Antibody Fv design against a Hyphomicrobiales helix-turn-helix transcriptional regulator

The target, which may be one domain of the regulator: MPANDNRARLMSVNDVVREIGLSRAELFKRRAAGTFPAAVPLGDRRIAFIRTEVDAWIDARIAARDLRSAA

The starting antibody: VH: EVQLVQSGAEVKKPGSSVKVSCKASGGTSSSLDVSWVRQAPGQGLEWMGVISTSKDYINYAQKFQGRVTITADESTSTAYMELSSLRSEDTAVYYCARVYSSINIIVYWGQGTLVTVSS VL: NFMLTQPHSVSESPGKTVTISCTRSSGSIGYAGPQWYQQRPGSAPTTVIYESDERFSGVPDRFSGSIDSSSNSASLTISGLKTEDEADYYCQSLDLSTRRAVFGGGTKLTVL

Backbone model:
């Protein structure tokens, strides 16, 4: 199988939608509200996200769910 | 319910090291996820670092990188924080705190360990 | 990479409402967290609010948290103030890029 360098550092919008399960619309709603990691502009109106920041954001969402369930 | 019990107060000379223990009991989690936070007299809280045994993860505040070592022993449910090359400004109460993974949501705090560094 | 700025002190009378602010200098306050901790004199801190507005178990509902994206700030609001609420309050946020925690400088609440 070929190496996937995009998965090593940057995530496309499609990568984020696939991996975290947010719709594209919800992702952009969160971006406008400042409740999702900042985008990295790639030029020509394209954007990406830093994988390690998205991972941390996901871990925070899981933590909040788990703490609510324990309560 | 989770309880965190820390080792007792210590008096240290400049240039030495201190190792504070933090034993977790109660609770149902198999992982040992502990953050260390210190508080100098009359000052605020200062994050030092975190260990997560389930994620095989350790992270340190930049200020303490190179002087702090955080370890954990899952078999005894005990975390440790060692701070080397002590200075008088390291005099503080050192807290361990149970966190959710590596994202530092603190859910339980230990009682604190006073470390006094004096000549 | 960022600072959390809190007022050094606030005061208010029993039965009234106080709000403690926490402003993040760079990056959005709403990325993850923030958390709020209470520390009574001579005691270890305790957790009050996590993930901006969730009360930790056992925390009275007169404690609430909120975020204001326009000012890039979080607020801890305490209504029906009681003398036992007199404490230091710390906000905490996460640097997503490094996963390092950052505490605010703390706010001393006096209940007169």
């Amino acid at each position: 199988m070929p190496a996937n360098d995009n998965r090593a550092r940057l995530m496309s919008v499609n990568d984020v939608v696939r991996e975290i399960g947010l719709s594209r619309a919800e992702l952009f709603k969160r971006r406008a509200a400042g409740t999702f990691p900042a985008a990295v502009p790639l030029g020509d109106r394209r954007i990406a996200f830093i994988r390690t920041e998205v991972d941390a954001w996901i871990d925070a969402r899981i933590a909040a769910r788990d703490l609510r369930s324990a309560a | 319910e989770v309880q965190l019990v820390q080792s007792g107060a210590e008096v240290k000379k400049p240039g030495s090291s201190v190792k504070v223990s933090c034993k977790a009991s109660g609770g149902t989690s198999s992982s040992l996820d502990v953050s260390w936070v210190r508080q100098a007299p009359g000052q605020g809280l200062e994050w030092m670092g975190v260990i997560s045994t389930s994620k095989d993860y350790i992270n340190y505040a930049q200020k303490f990188q190179g002087r702090v070592t955080i370890t954990a022993d899952e078999s005894t449910s005990t975390a440790y924080m060692e701070l080397s090359s002590l200075r008088s400004e390291d005099t503080a109460v050192y807290y361990c705190a149970r966190v959710y993974s590596s994202i530092n949501i603190i859910v339980y705090w230990g009682q604190g360990t006073l470390v006094t560094v004096s000549s | 990479n960022f600072m959390l700025t809190q007022p050094h002190s606030v005061s208010e009378s029993p039965g009234k409402t106080v709000t403690i602010s926490c402003t993040r200098s760079s990056g959005s306050i709403g990325y993850a967290g923030p958390q709020w901790y209470q520390q009574r004199p001579g005691s270890a801190p305790t957790t009050v609010i996590y993930e901006s507005d969730e009360r930790f178990s056992g925390v009275p509902d007169r404690f609430s948290g909120s975020i204001d994206s326009s000012s890039n700030s979080a607020s801890l609001t305490i209504s029906g103030l009681k003398t036992e609420d007199e404490a230091d309050y710390y906000c905490q946020s996460l640097d997503l890029s490094t996963r390092r925690a950052v505490f605010g400088g703390g706010t001393k609440l006096t209940v007169l």

The site consists of a target loop around G34 to P37 and a helical stretch from T52 to A70, where alanines, W57 and L67 lie among charged residues. Antibody residues carry H: or L: for the heavy or light chain, target residues have no prefix, and numbering runs sequentially along each chain. All structures and outcomes here are computed predictions, with nothing measured. Each candidate is built on the best design so far, called the working design.

1. What do L:S28Y, L:L96N and L:R99K do to predicted affinity? They lower it greatly. In the starting design, L:S28 hydrogen-bonds to the G34 backbone, L:L96 rests against P37, E53 and A56, and L:R99 forms a salt bridge with D59. The candidate cannot be placed reliably on the target, so its contacts are unknown and no single change can be blamed.

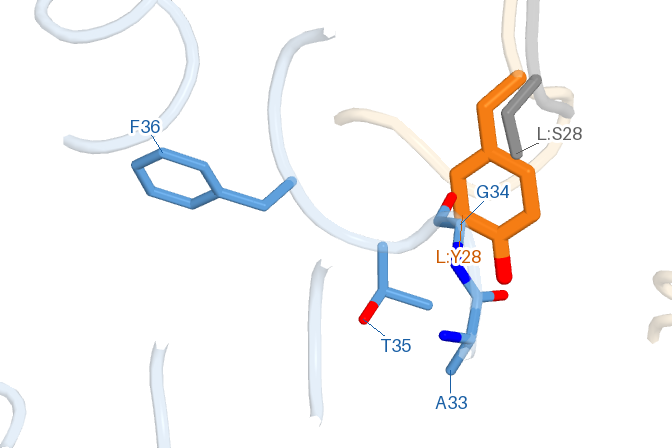
L:S28Y is laid onto the earlier pose near G34 and T35, with the old side chain gray, the new one orange and the target blue. Dashes in these pictures mark polar contacts in a single prediction; a bond that most other predictions lack is treated as absent in the text.

2. What is the binding consequence of H:S31N with L:Y31V? Predicted binding is enhanced, and both changes enter the working design. In CDR-L1, valine keeps the tyrosine's contacts with F36 and P37 and trades packing on G34 for a backbone hydrogen bond. A compact side chain may suit this loop, though H:S31N, which has no lasting target contact, could contribute too.

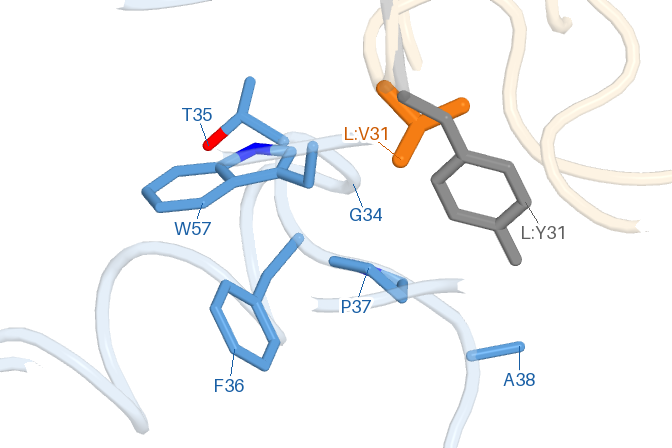
L:Y31V is shown beside G34, F36 and P37.

3. Is the candidate with L:V31D, L:Y50L and L:L96M a poorer or better binder than the working design? It is predicted to be far poorer. The changes affect three largely nonpolar contacts: L:V31 on F36 and P37, framework L:Y50 on L67, and L:L96 around P37 and W57. A charge beside F36 may be costly, but no dependable pose emerges to show it.

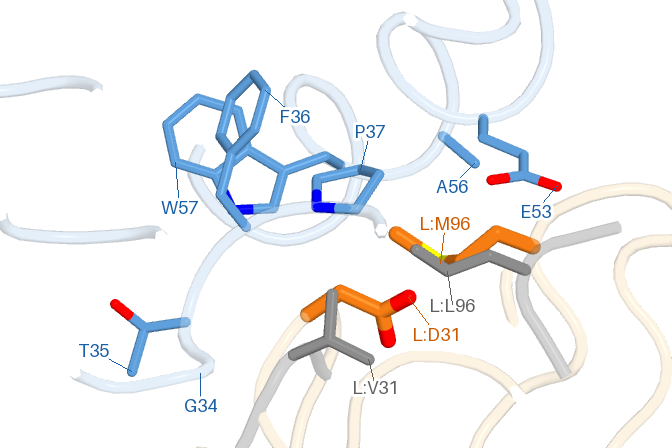
L:V31D and L:L96M appear with F36, P37, E53 and W57.

4. What do L:G30T, L:V31T and L:L96Y do to affinity? They are expected to lower it sharply. Threonine adds bulk where L:G30 grazes the target loop and polarity where L:V31 meets F36 and P37, while tyrosine may crowd the space L:L96 fills. These remain guesses, since the candidate's position on the target is uncertain.

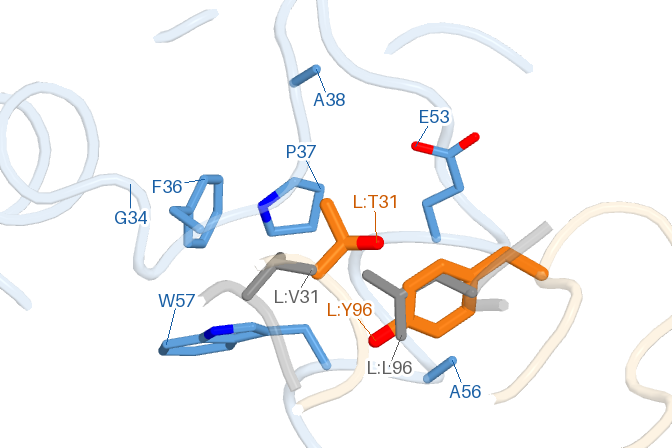
L:L96Y and L:V31T are drawn with F36, P37, A56 and W57.

5. How does binding respond to L:G30V with L:F56I? Modelled binding is much reduced. L:V30 gains contact with T35, but L:V31 loses its hydrogen bond to G34, L:S28 its packing on G34, and H:I103 its packing on D59. L:I56 only brushes L67, as the phenylalanine does. Glycine may let CDR-L1 settle against the target loop, although its effect is not isolated.

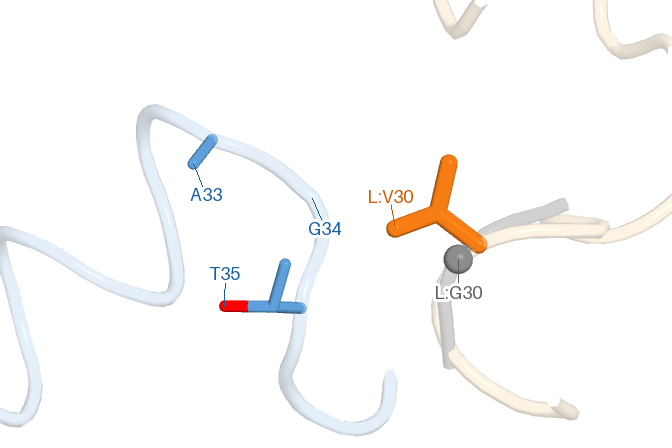
L:G30V is shown near A33, G34 and T35.

6. Do H:Y57F, L:S28Q and L:Y50I make a poorer or better binder? They make a poorer one in the prediction. Glutamine still touches G34 but lacks the serine's hydrogen bond, one plausible cost. L:I50 keeps the contact with L67, and neither H:Y57 nor H:F57 steadily touches the target.

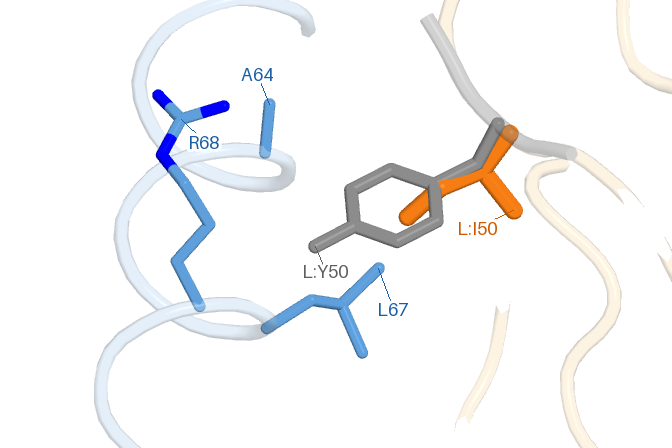
L:Y50I appears with A64, L67 and R68.

7. What does L:A32M do to affinity? It raises predicted affinity and joins the working design. Alanine at this CDR-L1 position has no steady contact, whereas methionine reaches A56, W57 and A60. Covering this nonpolar patch with a flexible side chain apparently outweighs the lost contacts of L:E51 with A64 and L:L96 with A56.

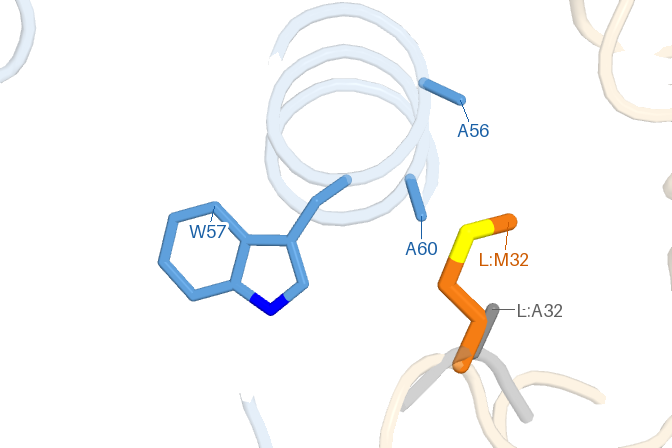
L:A32M is drawn beside A56, W57 and A60.

8. What is the binding consequence of L:V31Y alone? Computed binding is greatly reduced. Tyrosine keeps the backbone bond to G34 and the contacts with F36 and P37, and adds packing on G34 and A38. The contacts therefore do not explain the loss; perhaps the large ring fits only with strain.

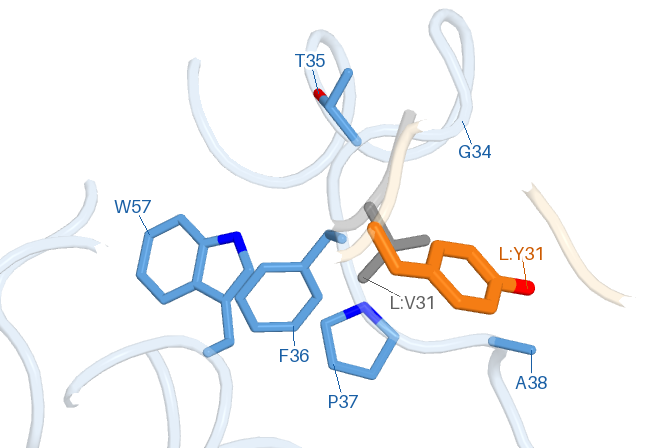
L:V31Y is shown with G34, F36, P37 and A38.

9. Is the candidate with H:N104T, H:I105L and L:R99Y a poorer or better binder? It is modelled as poorer. L:Y99 stays against A56 but cannot replace the arginine's salt bridge to D59. H:I103 also leaves D59, and H:Y100 leaves A63 and D66. These losses seem to outweigh new packing by H:L105, L:E51 and L:F56 along the helix. H:N104T makes no steady contact.

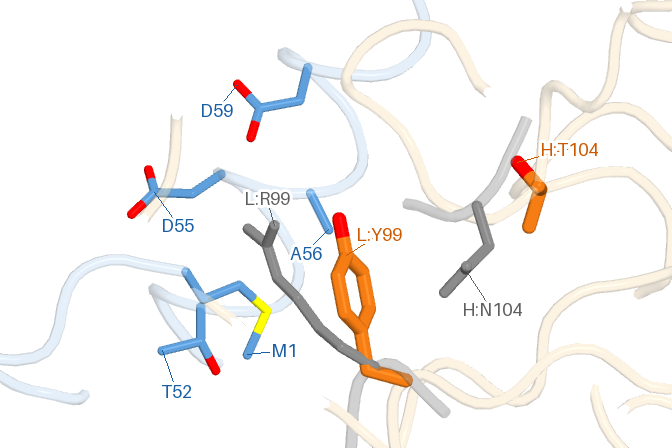
L:R99Y and H:N104T appear with D55, A56 and D59.

10. What does H:Y100V do to affinity? It leaves predicted affinity about unchanged and is not kept. In CDR-H3, valine retains A63 and L67 while giving up D66, suggesting that the ring's contact with D66 adds little.

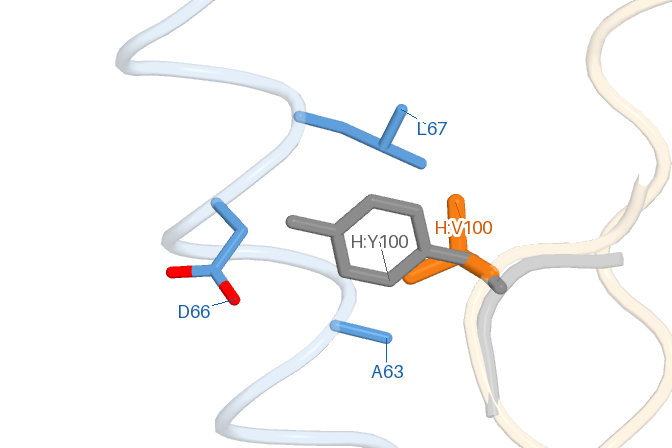
H:Y100V is drawn with A63, D66 and L67.

11. How does binding respond to H:N104T, L:P34V and L:R100Y? Predicted binding is enhanced, and all three are carried forward. None steadily touches the target before or after, yet H:Y100 now reaches A70, and H:S101 and H:I103 settle against A63. The changes may act indirectly by repositioning CDR-H3, and their shares cannot be separated.

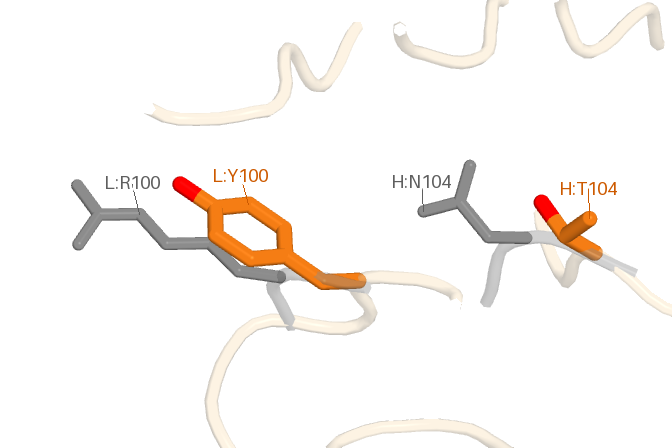
H:N104T and L:R100Y are shown with no target residue near enough to draw.

12. Do H:Y100I and L:V31Y make a poorer or better binder? The expected result is a poorer one. H:I100 keeps A63 and L67 but misses D66 and A70. L:Y31 gains packing on G34 and A38 while losing T35, P37 and a backbone hydrogen bond to W57. The salt bridge from H:K55 to D59 also disappears. Candidate 8 makes L:V31Y the likelier cause.

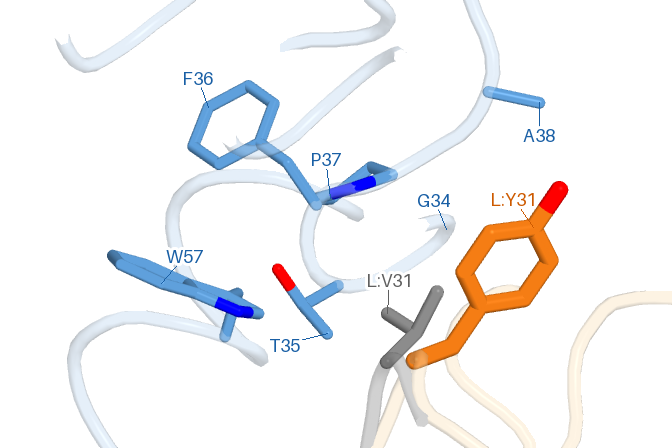
L:V31Y appears beside the G34 to A38 segment and W57.

13. What does L:M32Y do to affinity? It lowers computed affinity steeply. Tyrosine keeps A60 but loses W57, and L:L96 also comes off W57 while regaining A56. Farther along, H:I103 loses A63 and L:S57 loses A71. A rigid ring probably cannot follow methionine's path to the tryptophan.

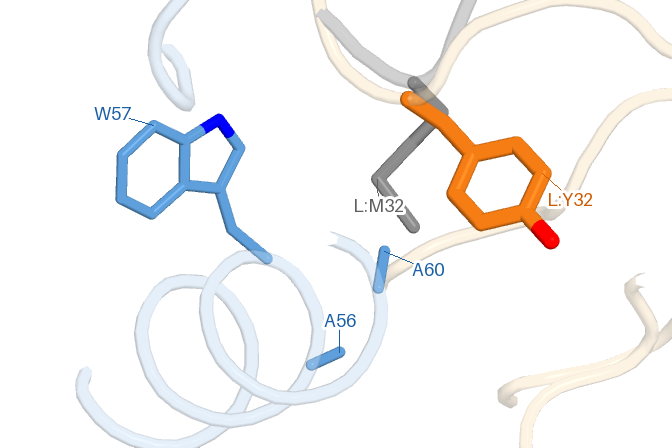
L:M32Y is drawn with A56, W57 and A60.

14. What is the binding consequence of L:S28R? Modelled binding is essentially unaltered, and serine stays. Arginine only skims G34 and loses the hydrogen bond to its backbone. That bond thus looks dispensable here, which weakens it as an explanation for candidate 6.

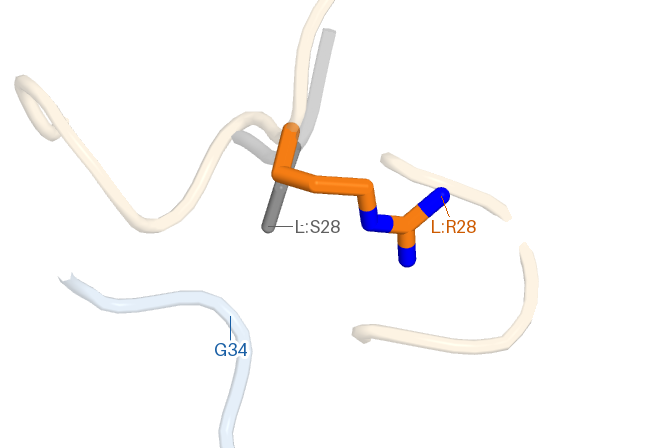
L:S28R is shown next to G34.

15. Is the candidate with H:N31S and L:V31Y a poorer or better binder? It is predicted to be poorer. This pair undoes candidate 2. H:S31 has no steady contact, while L:Y31 adds packing on G34 and A38 but loses T35 and the hydrogen bond to W57. The result again fits a preference for valine beside the target loop.

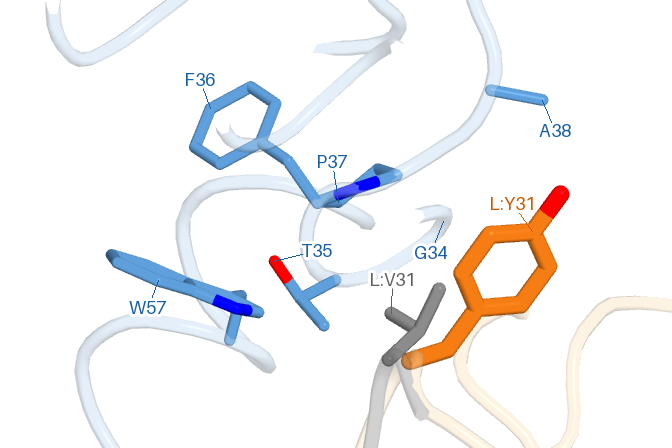
L:V31Y appears with G34, T35, A38 and W57.

16. What does H:V107E do to affinity? Predicted affinity stays about level, and the change is not adopted. Glutamate in this CDR-H3 position lies against L67 as valine does, perhaps through its nonpolar stem. H:K55 loses its salt bridge, H:Y100 loses A70 and H:S101 loses A63, while L:R99 gains packing on D59.

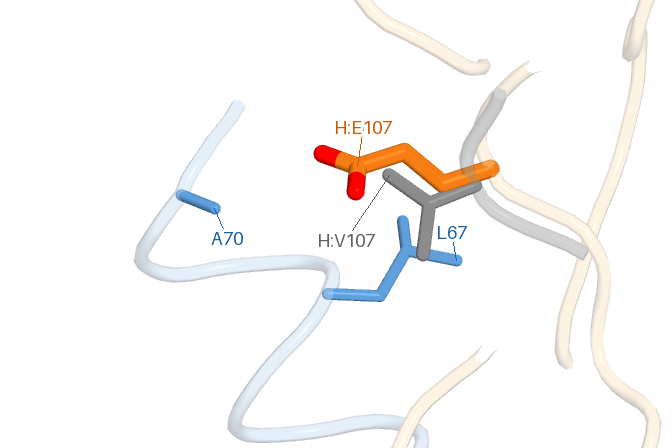
H:V107E is drawn near L67 and A70.

17. How does binding respond to H:Y100R, L:S97V and L:R99N? Computed binding is much reduced. L:N99 loses the D59 salt bridge and scarcely reaches A56, H:R100 gives up D66 and A70, and H:I103 slips off D59 and A60. L:V97, like the serine, only grazes E53. As in candidate 9, a looser hold on D59 is a plausible but unisolated cause.

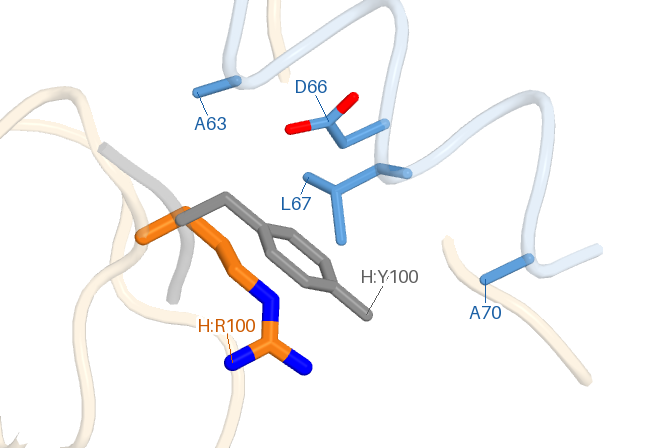
H:Y100R is shown with A63, D66, L67 and A70.

Candidate 11 is the best design overall and is predicted to bind far better than the start, with a confidently modelled interface. It carries H:S31N, H:N104T, L:Y31V, L:A32M, L:P34V and L:R100Y.

Its sequence: VH: EVQLVQSGAEVKKPGSSVKVSCKASGGTSSNLDVSWVRQAPGQGLEWMGVISTSKDYINYAQKFQGRVTITADESTSTAYMELSSLRSEDTAVYYCARVYSSITIIVYWGQGTLVTVSS VL: NFMLTQPHSVSESPGKTVTISCTRSSGSIGVMGVQWYQQRPGSAPTTVIYESDERFSGVPDRFSGSIDSSSNSASLTISGLKTEDEADYYCQSLDLSTRYAVFGGGTKLTVL

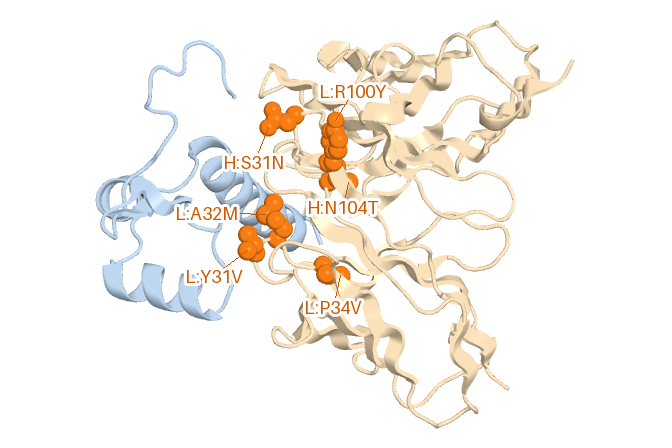
The final complex shows the target in pale blue, the antibody in pale orange and side chains that differ from the start as orange spheres.

The predictions most clearly favor a compact nonpolar residue, L:V31, against F36 and P37, and a long, flexible one, L:M32, reaching W57 and A60. With less certainty, because the evidence comes from combined changes, they favor glycine at L:G30, leucine at L:L96 against P37 and W57, the L:Y50 ring on L67, and arginine at L:R99 paired with D59. H:I103 covers the helix from D59 to A63, and the untested L:E51 and L:E54 supply negative charges for R61 and R68.

There is some latitude at L:S28, H:Y100 and H:V107. The predictions argue against tyrosine in place of L:V31 or L:M32, and against combinations that remove L:R99 or L:L96. On this surface, a side chain's fit appears to matter more than how many residues it touches.